Student: The target is Clp protease ClpS from Cytophagia: MRLSYKEQESVDVLEEVVEEDLCDLVVFNDDVNTFEHVINILMKVCKHSAEQAEQCTLLIHYKGKCTVKHGSFTELRPMCESILDAGITATVM

The starting antibody Fv, numbered sequentially along each chain, is: VH: QVQLQQPGAELVKPGASVKLSCKASGYTITGFGMNWVKQRPGQGLEWIGNIFAVFSLTNYNERFKSKATLTVDTSSSTAYMQLSSLTSDDSAVYYCARHLGISRGIGYWGQGTLVTVSA VL: EIVMTQAAPSVPVTPGESVSISCRSSKSLVNDVGNSLLYWFLQRPGQSPQLLIYRASKRASGVPDRFSGSGSGTAFTLRISRVEAEDVGVYYCLQTLQEPYTFGAGTKLELK

Predicted structure:
């Protein structure tokens, strides 16, 4: 992997969170939820902008899943639990 | 209860256009994608395209790209398909059909509109 | 474009018998999360299509358990045990892995 200086600064912010146990919060599609519900939960729980949440929700529809957040297991677990409580399928990987 | 209401029939002249409606009830129309399907009498099913109102996104089967235009009016909870430059090949039943949740499945169908193109 | 093949255009059956209807795709229908995006519909005479099976094997709400789906990848089977008169119609498979979505040509189930 080779990052530009600007990308290294962004990666450094993420690495500040999860240098040695970087995990992915992954949200999966389902046959029941609305697009708006998934978008709203991503904005509320993962602090996505509307544009980020819309893009992730489209990927969930087209590909079946989307990584919605990177971080430590400790950081991601309560986010995952909130998403699951909202009736949306998610896991930390 | 999810319902998709379509008019039963439309009689149109060759060369004209027709705008077919699909009124959704029992859910918020922006929550799911809407598909349109053609069935000629006694024949199989052809996917025309779909529309995702929340994303302002419309996808077309290439075979219908110059024939069909899909729109949604969220205030009336109605999806529309306009068919242009009608010929006898366009005589068919046209269904609207909604996606299952946020997945790519199709589960709820309207009753279909029979379009008859005749002089 | 993915071609969906239902080799049998019709299948005659005696009430109470079991039947299987086959569908093959020209490409694997497995998506990135391991689901086969294959769907079965019944179109009864004069009616719109009705979903029977989603994601290859899951029965839609209200569909009797005598209907079951199986298969993965490129080969799929709809099984109907103890066929009843209401099961008469045309059965279609559909793939939604990629656009354009494509249907099989249909298999007509006829009671003897």

Tutor: Every structure and outcome here is computed rather than measured.

Student: What do heavy G33R and S103T do?

Tutor: The design falls far behind the start in the prediction, with no reliable pose. Heavy Gly33 grazed target Phe35, and heavy Ser103 hydrogen-bonded to target Asp30, Asp31 and His61. Either larger side chain might crowd the interface.

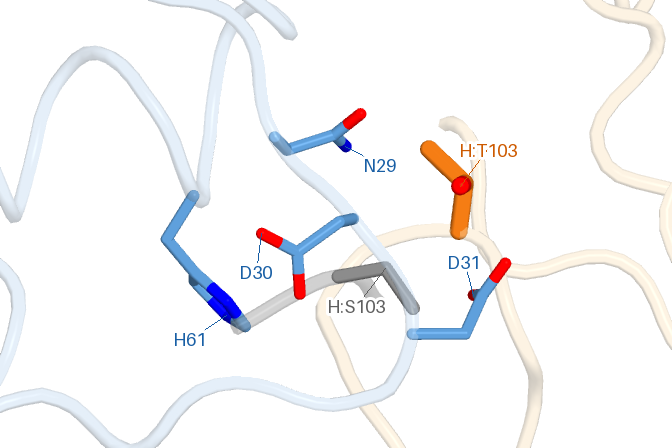
Heavy S103T, overlaid on the earlier pose, near target Asp30, Asp31 and His61 (old side chain gray, new orange, target blue). Throughout, dashed lines are the polar contacts of just the one model drawn; some don't hold up in repeat predictions, and the text doesn't count them.

Student: What about heavy L100F with light V33A?

Tutor: This comes out ahead and becomes the running best. Heavy 100 still lies against target Asp31, and light 33 against target Phe28, Gly64 and Lys65. Light Asp32 gains a backbone hydrogen bond with target Lys63, perhaps because the smaller alanine lets its loop settle closer.

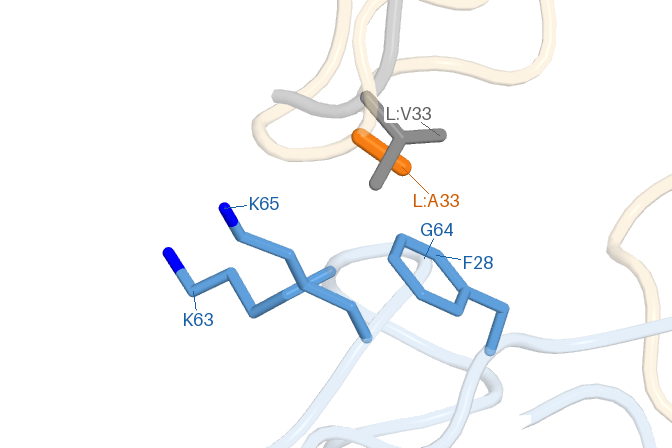
Light V33A beside target Phe28, Lys63, Gly64 and Lys65.

Student: And heavy F55I with light E99Q?

Tutor: That is a much poorer predicted binder, with no dependable pose. Heavy Phe55 covered target Phe35, Ile39, Glu54, Thr57 and Leu58, a patch isoleucine may be too short to span. Light Glu99 only brushed target Tyr62, though its edit could also matter.

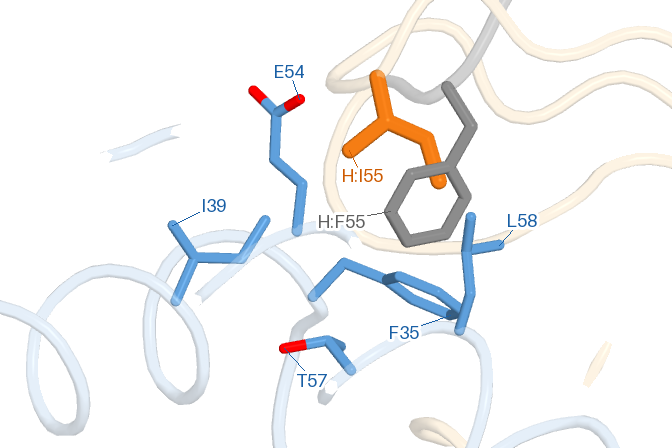
Heavy F55I with target Phe35, Ile39, Glu54, Thr57 and Leu58.

Student: How do heavy I102F and light R55Y fare?

Tutor: They land far behind the running best. Phenylalanine keeps heavy 102's backbone bonds and similar packing. Tyrosine, however, gives up light Arg55's salt bridge to target Asp31, and light Tyr54 loses that aspartate too. Leaving its negative charge without this partner may be the cost.

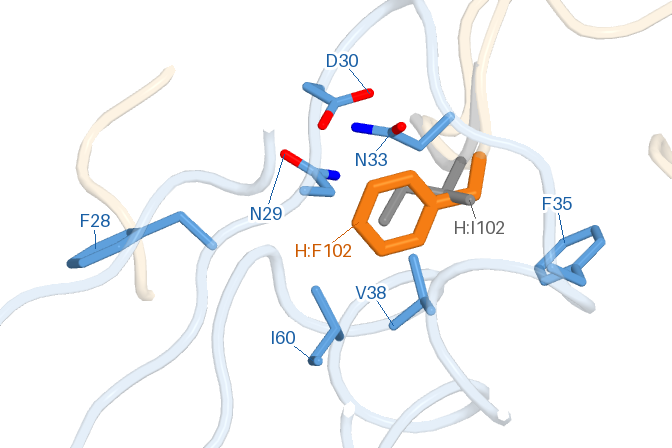
Heavy I102F among target Asn29, Asp30, Phe35, Val38 and Ile60.

Student: What happens with heavy F52L and V54L?

Tutor: The pair comes out ahead, giving a new running best. Heavy 52 stays on target Phe35 and trades target His61 for Tyr62, while heavy 54 keeps target Phe35 and Glu36. Heavy Arg104 gains a hydrogen bond to target Tyr62's backbone, but others disappear, so the contacts don't clearly explain the gain.

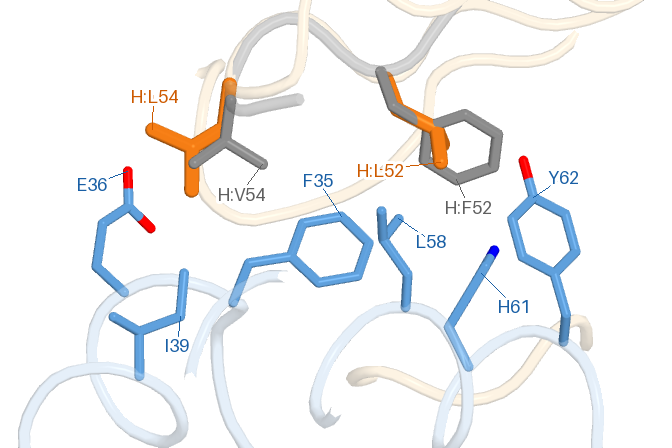
Heavy F52L and V54L near target Phe35, Glu36, His61 and Tyr62.

Student: Suppose we make heavy F55R and R104Q.

Tutor: Predicted binding is much poorer. Heavy Gln104 preserves the old contacts. Heavy Arg55 forms a salt bridge with target Glu54 but abandons target Phe35, Ile39 and Leu58, and heavy Leu54 also leaves target Phe35. A charge pair apparently cannot replace that hydrophobic packing.

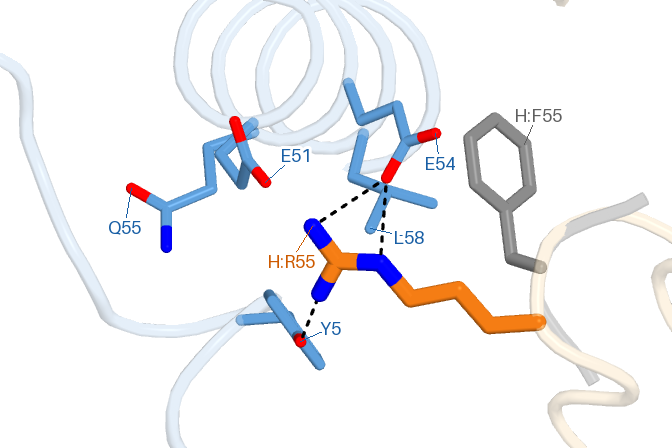
Heavy F55R near target Glu54 and Leu58, with the old binder overlaid on the new pose.

Student: And heavy F55Y with R104V?

Tutor: It comes out about level, so the running best stays. Heavy Tyr55 keeps a ring on target Phe35 and Leu58, loses target Ile39, and hydrogen-bonds to target Glu54's backbone. Heavy Val104 still touches target His61 and Tyr62 without arginine's hydrogen bond, suggesting that arginine is dispensable there.

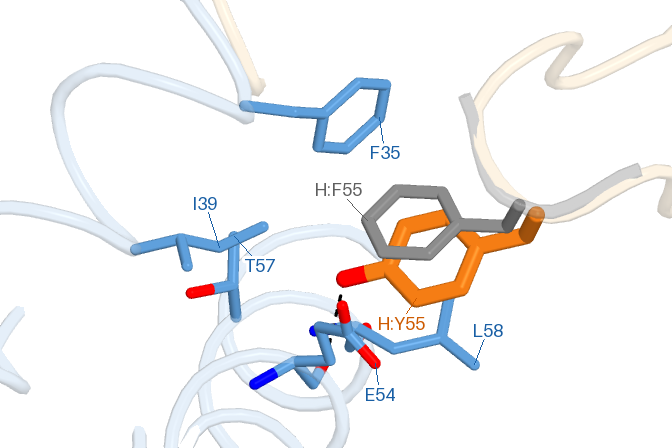
Heavy F55Y with target Phe35, Ile39, Glu54 and Leu58.

Student: What do heavy F100S and I102N do?

Tutor: They put the design far behind in the prediction. Heavy Ser100 hardly reaches target Asp31. Heavy Asn102 retains only target His61, losing isoleucine's packing around target Phe35 and Val38, and heavy Ser103 loses its bonds to target Asp30 and Asp31. These small polar residues probably leave the loop poorly anchored.

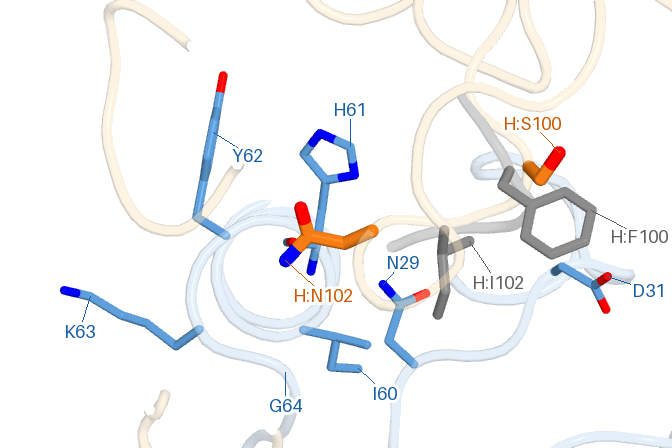
Heavy I102N and F100S near target Asp31 and His61, with the old binder overlaid on the new pose.

Student: How about heavy L52H with I102L?

Tutor: That is a poorer predicted binder. Heavy His52 keeps target Phe35 and swaps target Tyr62 for a hydrogen bond to His61. Heavy Leu102 keeps most of isoleucine's contacts, while heavy Leu57 leaves target Leu58. The contacts offer no clear cause.

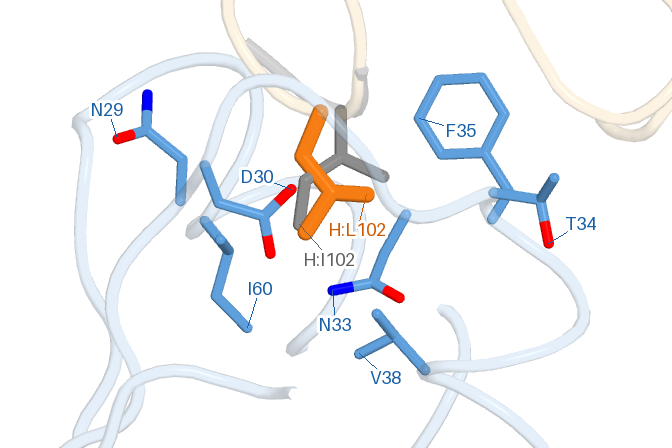
Heavy I102L among target Asn29, Asp30, Phe35 and Val38.

Student: What about heavy I102W with R104P?

Tutor: This design comes out ahead and is now the running best. Tryptophan keeps target Phe35 and Val38, extends to target Val27, Phe28, Thr57, Ile60 and His61, and hydrogen-bonds to target Thr57's backbone. It seems to fill a pocket that isoleucine only partly occupied. Heavy Pro104 keeps target His61, loses Tyr62, and may help by stiffening the loop.

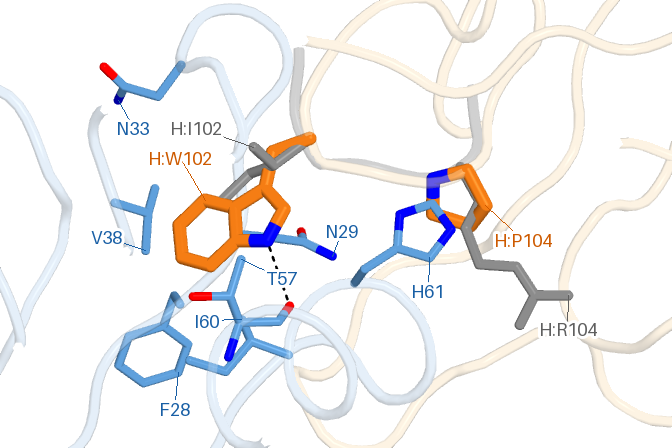
Heavy I102W and R104P with target Phe28, Val38, Thr57, Ile60 and His61.

Student: And heavy G101R with light D32S?

Tutor: The prediction puts it far behind and gives no trustworthy pose. Heavy Gly101 skimmed target Asp30 through Asn33, where arginine may not fit. Light Asp32 bonded to target Lys63's backbone and lay against Lys65, so losing its negative charge might also hurt.

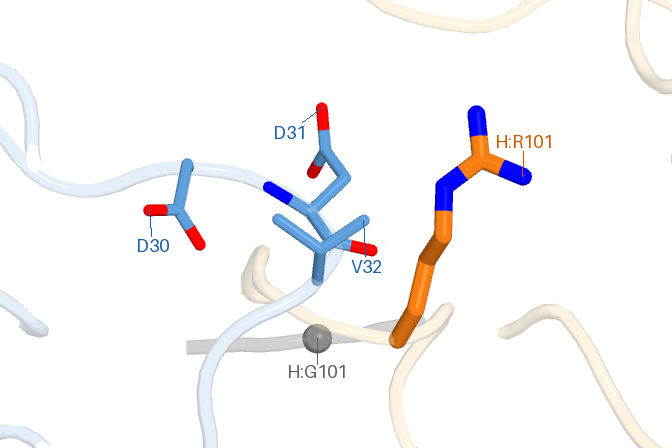
Heavy G101R, overlaid on the earlier pose, beside target Asp30, Asp31 and Val32.

Student: Where do heavy G31A and W102L leave us?

Tutor: Behind the running best. Heavy Ala31 keeps the backbone bond with target Phe35 and adds contact with target Thr34. Heavy Leu102 loses tryptophan's reach to target Val27 and Phe28 and its bond to Thr57, so an underfilled pocket is the likelier explanation.

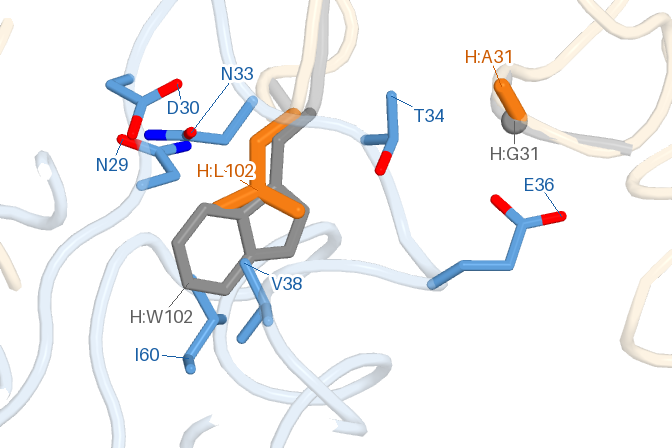
Heavy W102L and G31A near target Asp30, Thr34, Val38 and Ile60.

Student: What comes of heavy P104G with light D32N?

Tutor: It is a poorer predicted binder. Heavy Gly104 scarcely meets target His61, and heavy Trp102 loses its bond to target Thr57, possibly through a looser loop. Light Asn32 keeps the backbone bond with target Lys63 but leaves Lys65, so either edit could contribute.

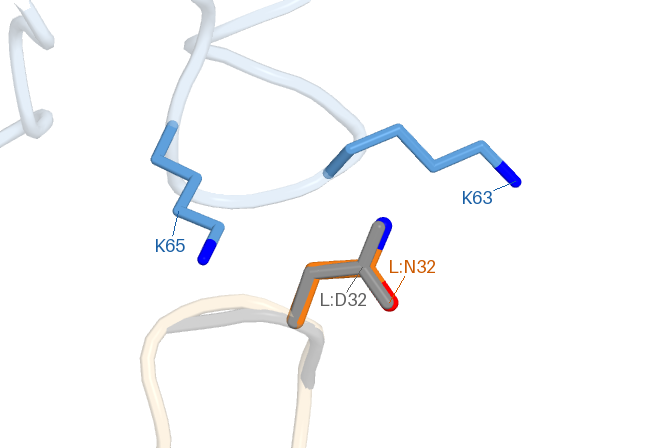
Light D32N beside target Lys63 and Lys65.

Student: And light Y54F with L97R?

Tutor: The prediction is essentially unchanged, and neither edit is kept. Light Phe54 rests on target Asp31 as tyrosine did, so the hydroxyl seems unnecessary. Light 97 has no steady target contact as either residue.

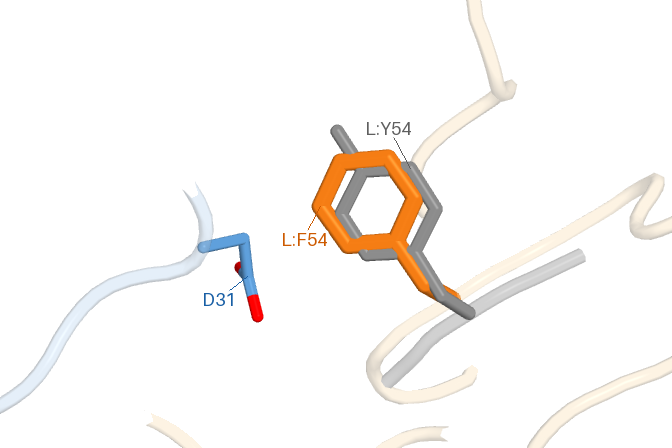
Light Y54F beside target Asp31.

Student: How do heavy G101Y and W102Q fare?

Tutor: Far behind in the prediction. Heavy Tyr101 presses against target Asp30 and Asp31, but heavy Gln102 loses the pocket, making only a backbone bond to target Asn29. Heavy Ser103's bonds to both aspartates vanish. Added bulk beside a polar replacement plausibly unseats the loop.

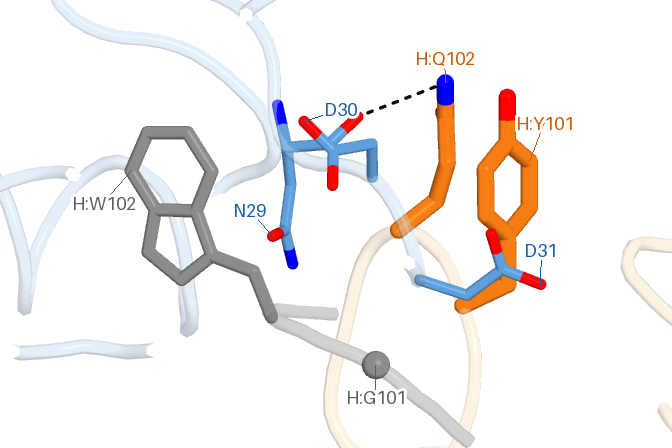
Heavy W102Q and G101Y near target Asn29, Asp30 and Asp31, with the old binder overlaid on the new pose.

Student: What about heavy F32L with G101D?

Tutor: That is a much poorer predicted binder, without a credible pose. Heavy Phe32 had rested on target Asn33 and Thr34. Aspartate at heavy 101 would bring bulk and negative charge beside target Asp30 and Asp31. Every replacement of that glycine accompanies a large drop, hinting at tight space, though none comes alone.

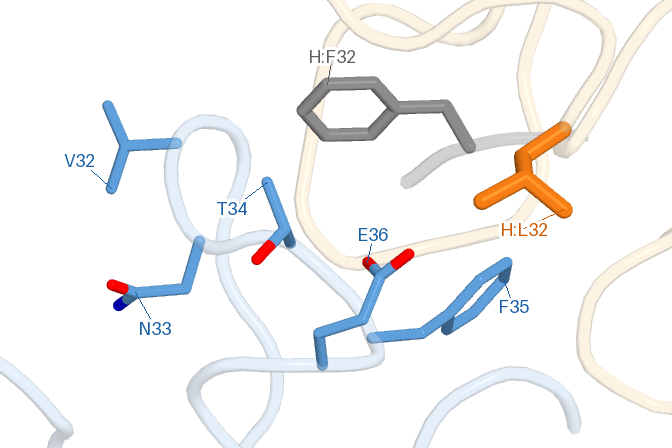
Heavy F32L, overlaid on the earlier pose, near target Asn33 and Thr34.

Student: Which design is best overall?

Tutor: The one carrying heavy F52L, V54L, L100F, I102W and R104P, plus light V33A. It is a far better predicted binder than the start, with a confidently modelled interface: VH: QVQLQQPGAELVKPGASVKLSCKASGYTITGFGMNWVKQRPGQGLEWIGNILALFSLTNYNERFKSKATLTVDTSSSTAYMQLSSLTSDDSAVYYCARHFGWSPGIGYWGQGTLVTVSA VL: EIVMTQAAPSVPVTPGESVSISCRSSKSLVNDAGNSLLYWFLQRPGQSPQLLIYRASKRASGVPDRFSGSGSGTAFTLRISRVEAEDVGVYYCLQTLQEPYTFGAGTKLELK

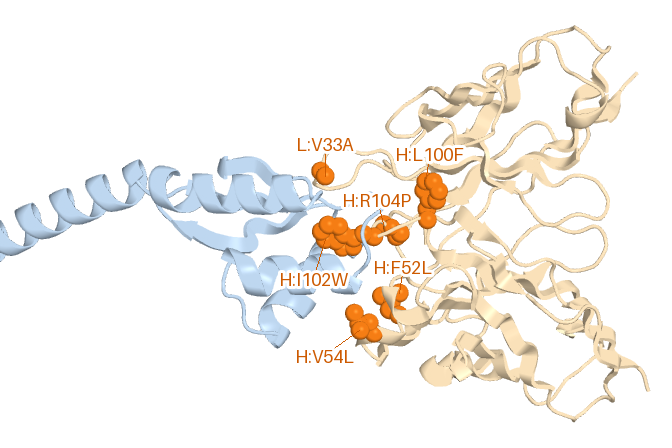
The final complex, target pale blue and binder pale orange, with changed side chains as orange spheres.

Student: So what does this target want?

Tutor: The predictions favor tryptophan at heavy 102, filling the pocket around target Val38, Thr57 and Ile60, and an aromatic ring at heavy 55 over target Phe35 and Leu58. Leucines at heavy 52 and 54 suit target Phe35, and proline at heavy 104 sits well against target His61. Target Asp31 is served by heavy Phe100 and Ser103, a ring at light 54, and the charge of light Arg55. Light Asp32 and a small Ala33 suit target Lys63 through Lys65.

The predictions argue against small or polar residues at heavy 102, losing the ring at heavy 55, enlarging heavy Gly33 or Gly101, and removing the salt bridge to target Asp31. Since the edits come in pairs, each single-position preference remains an inference.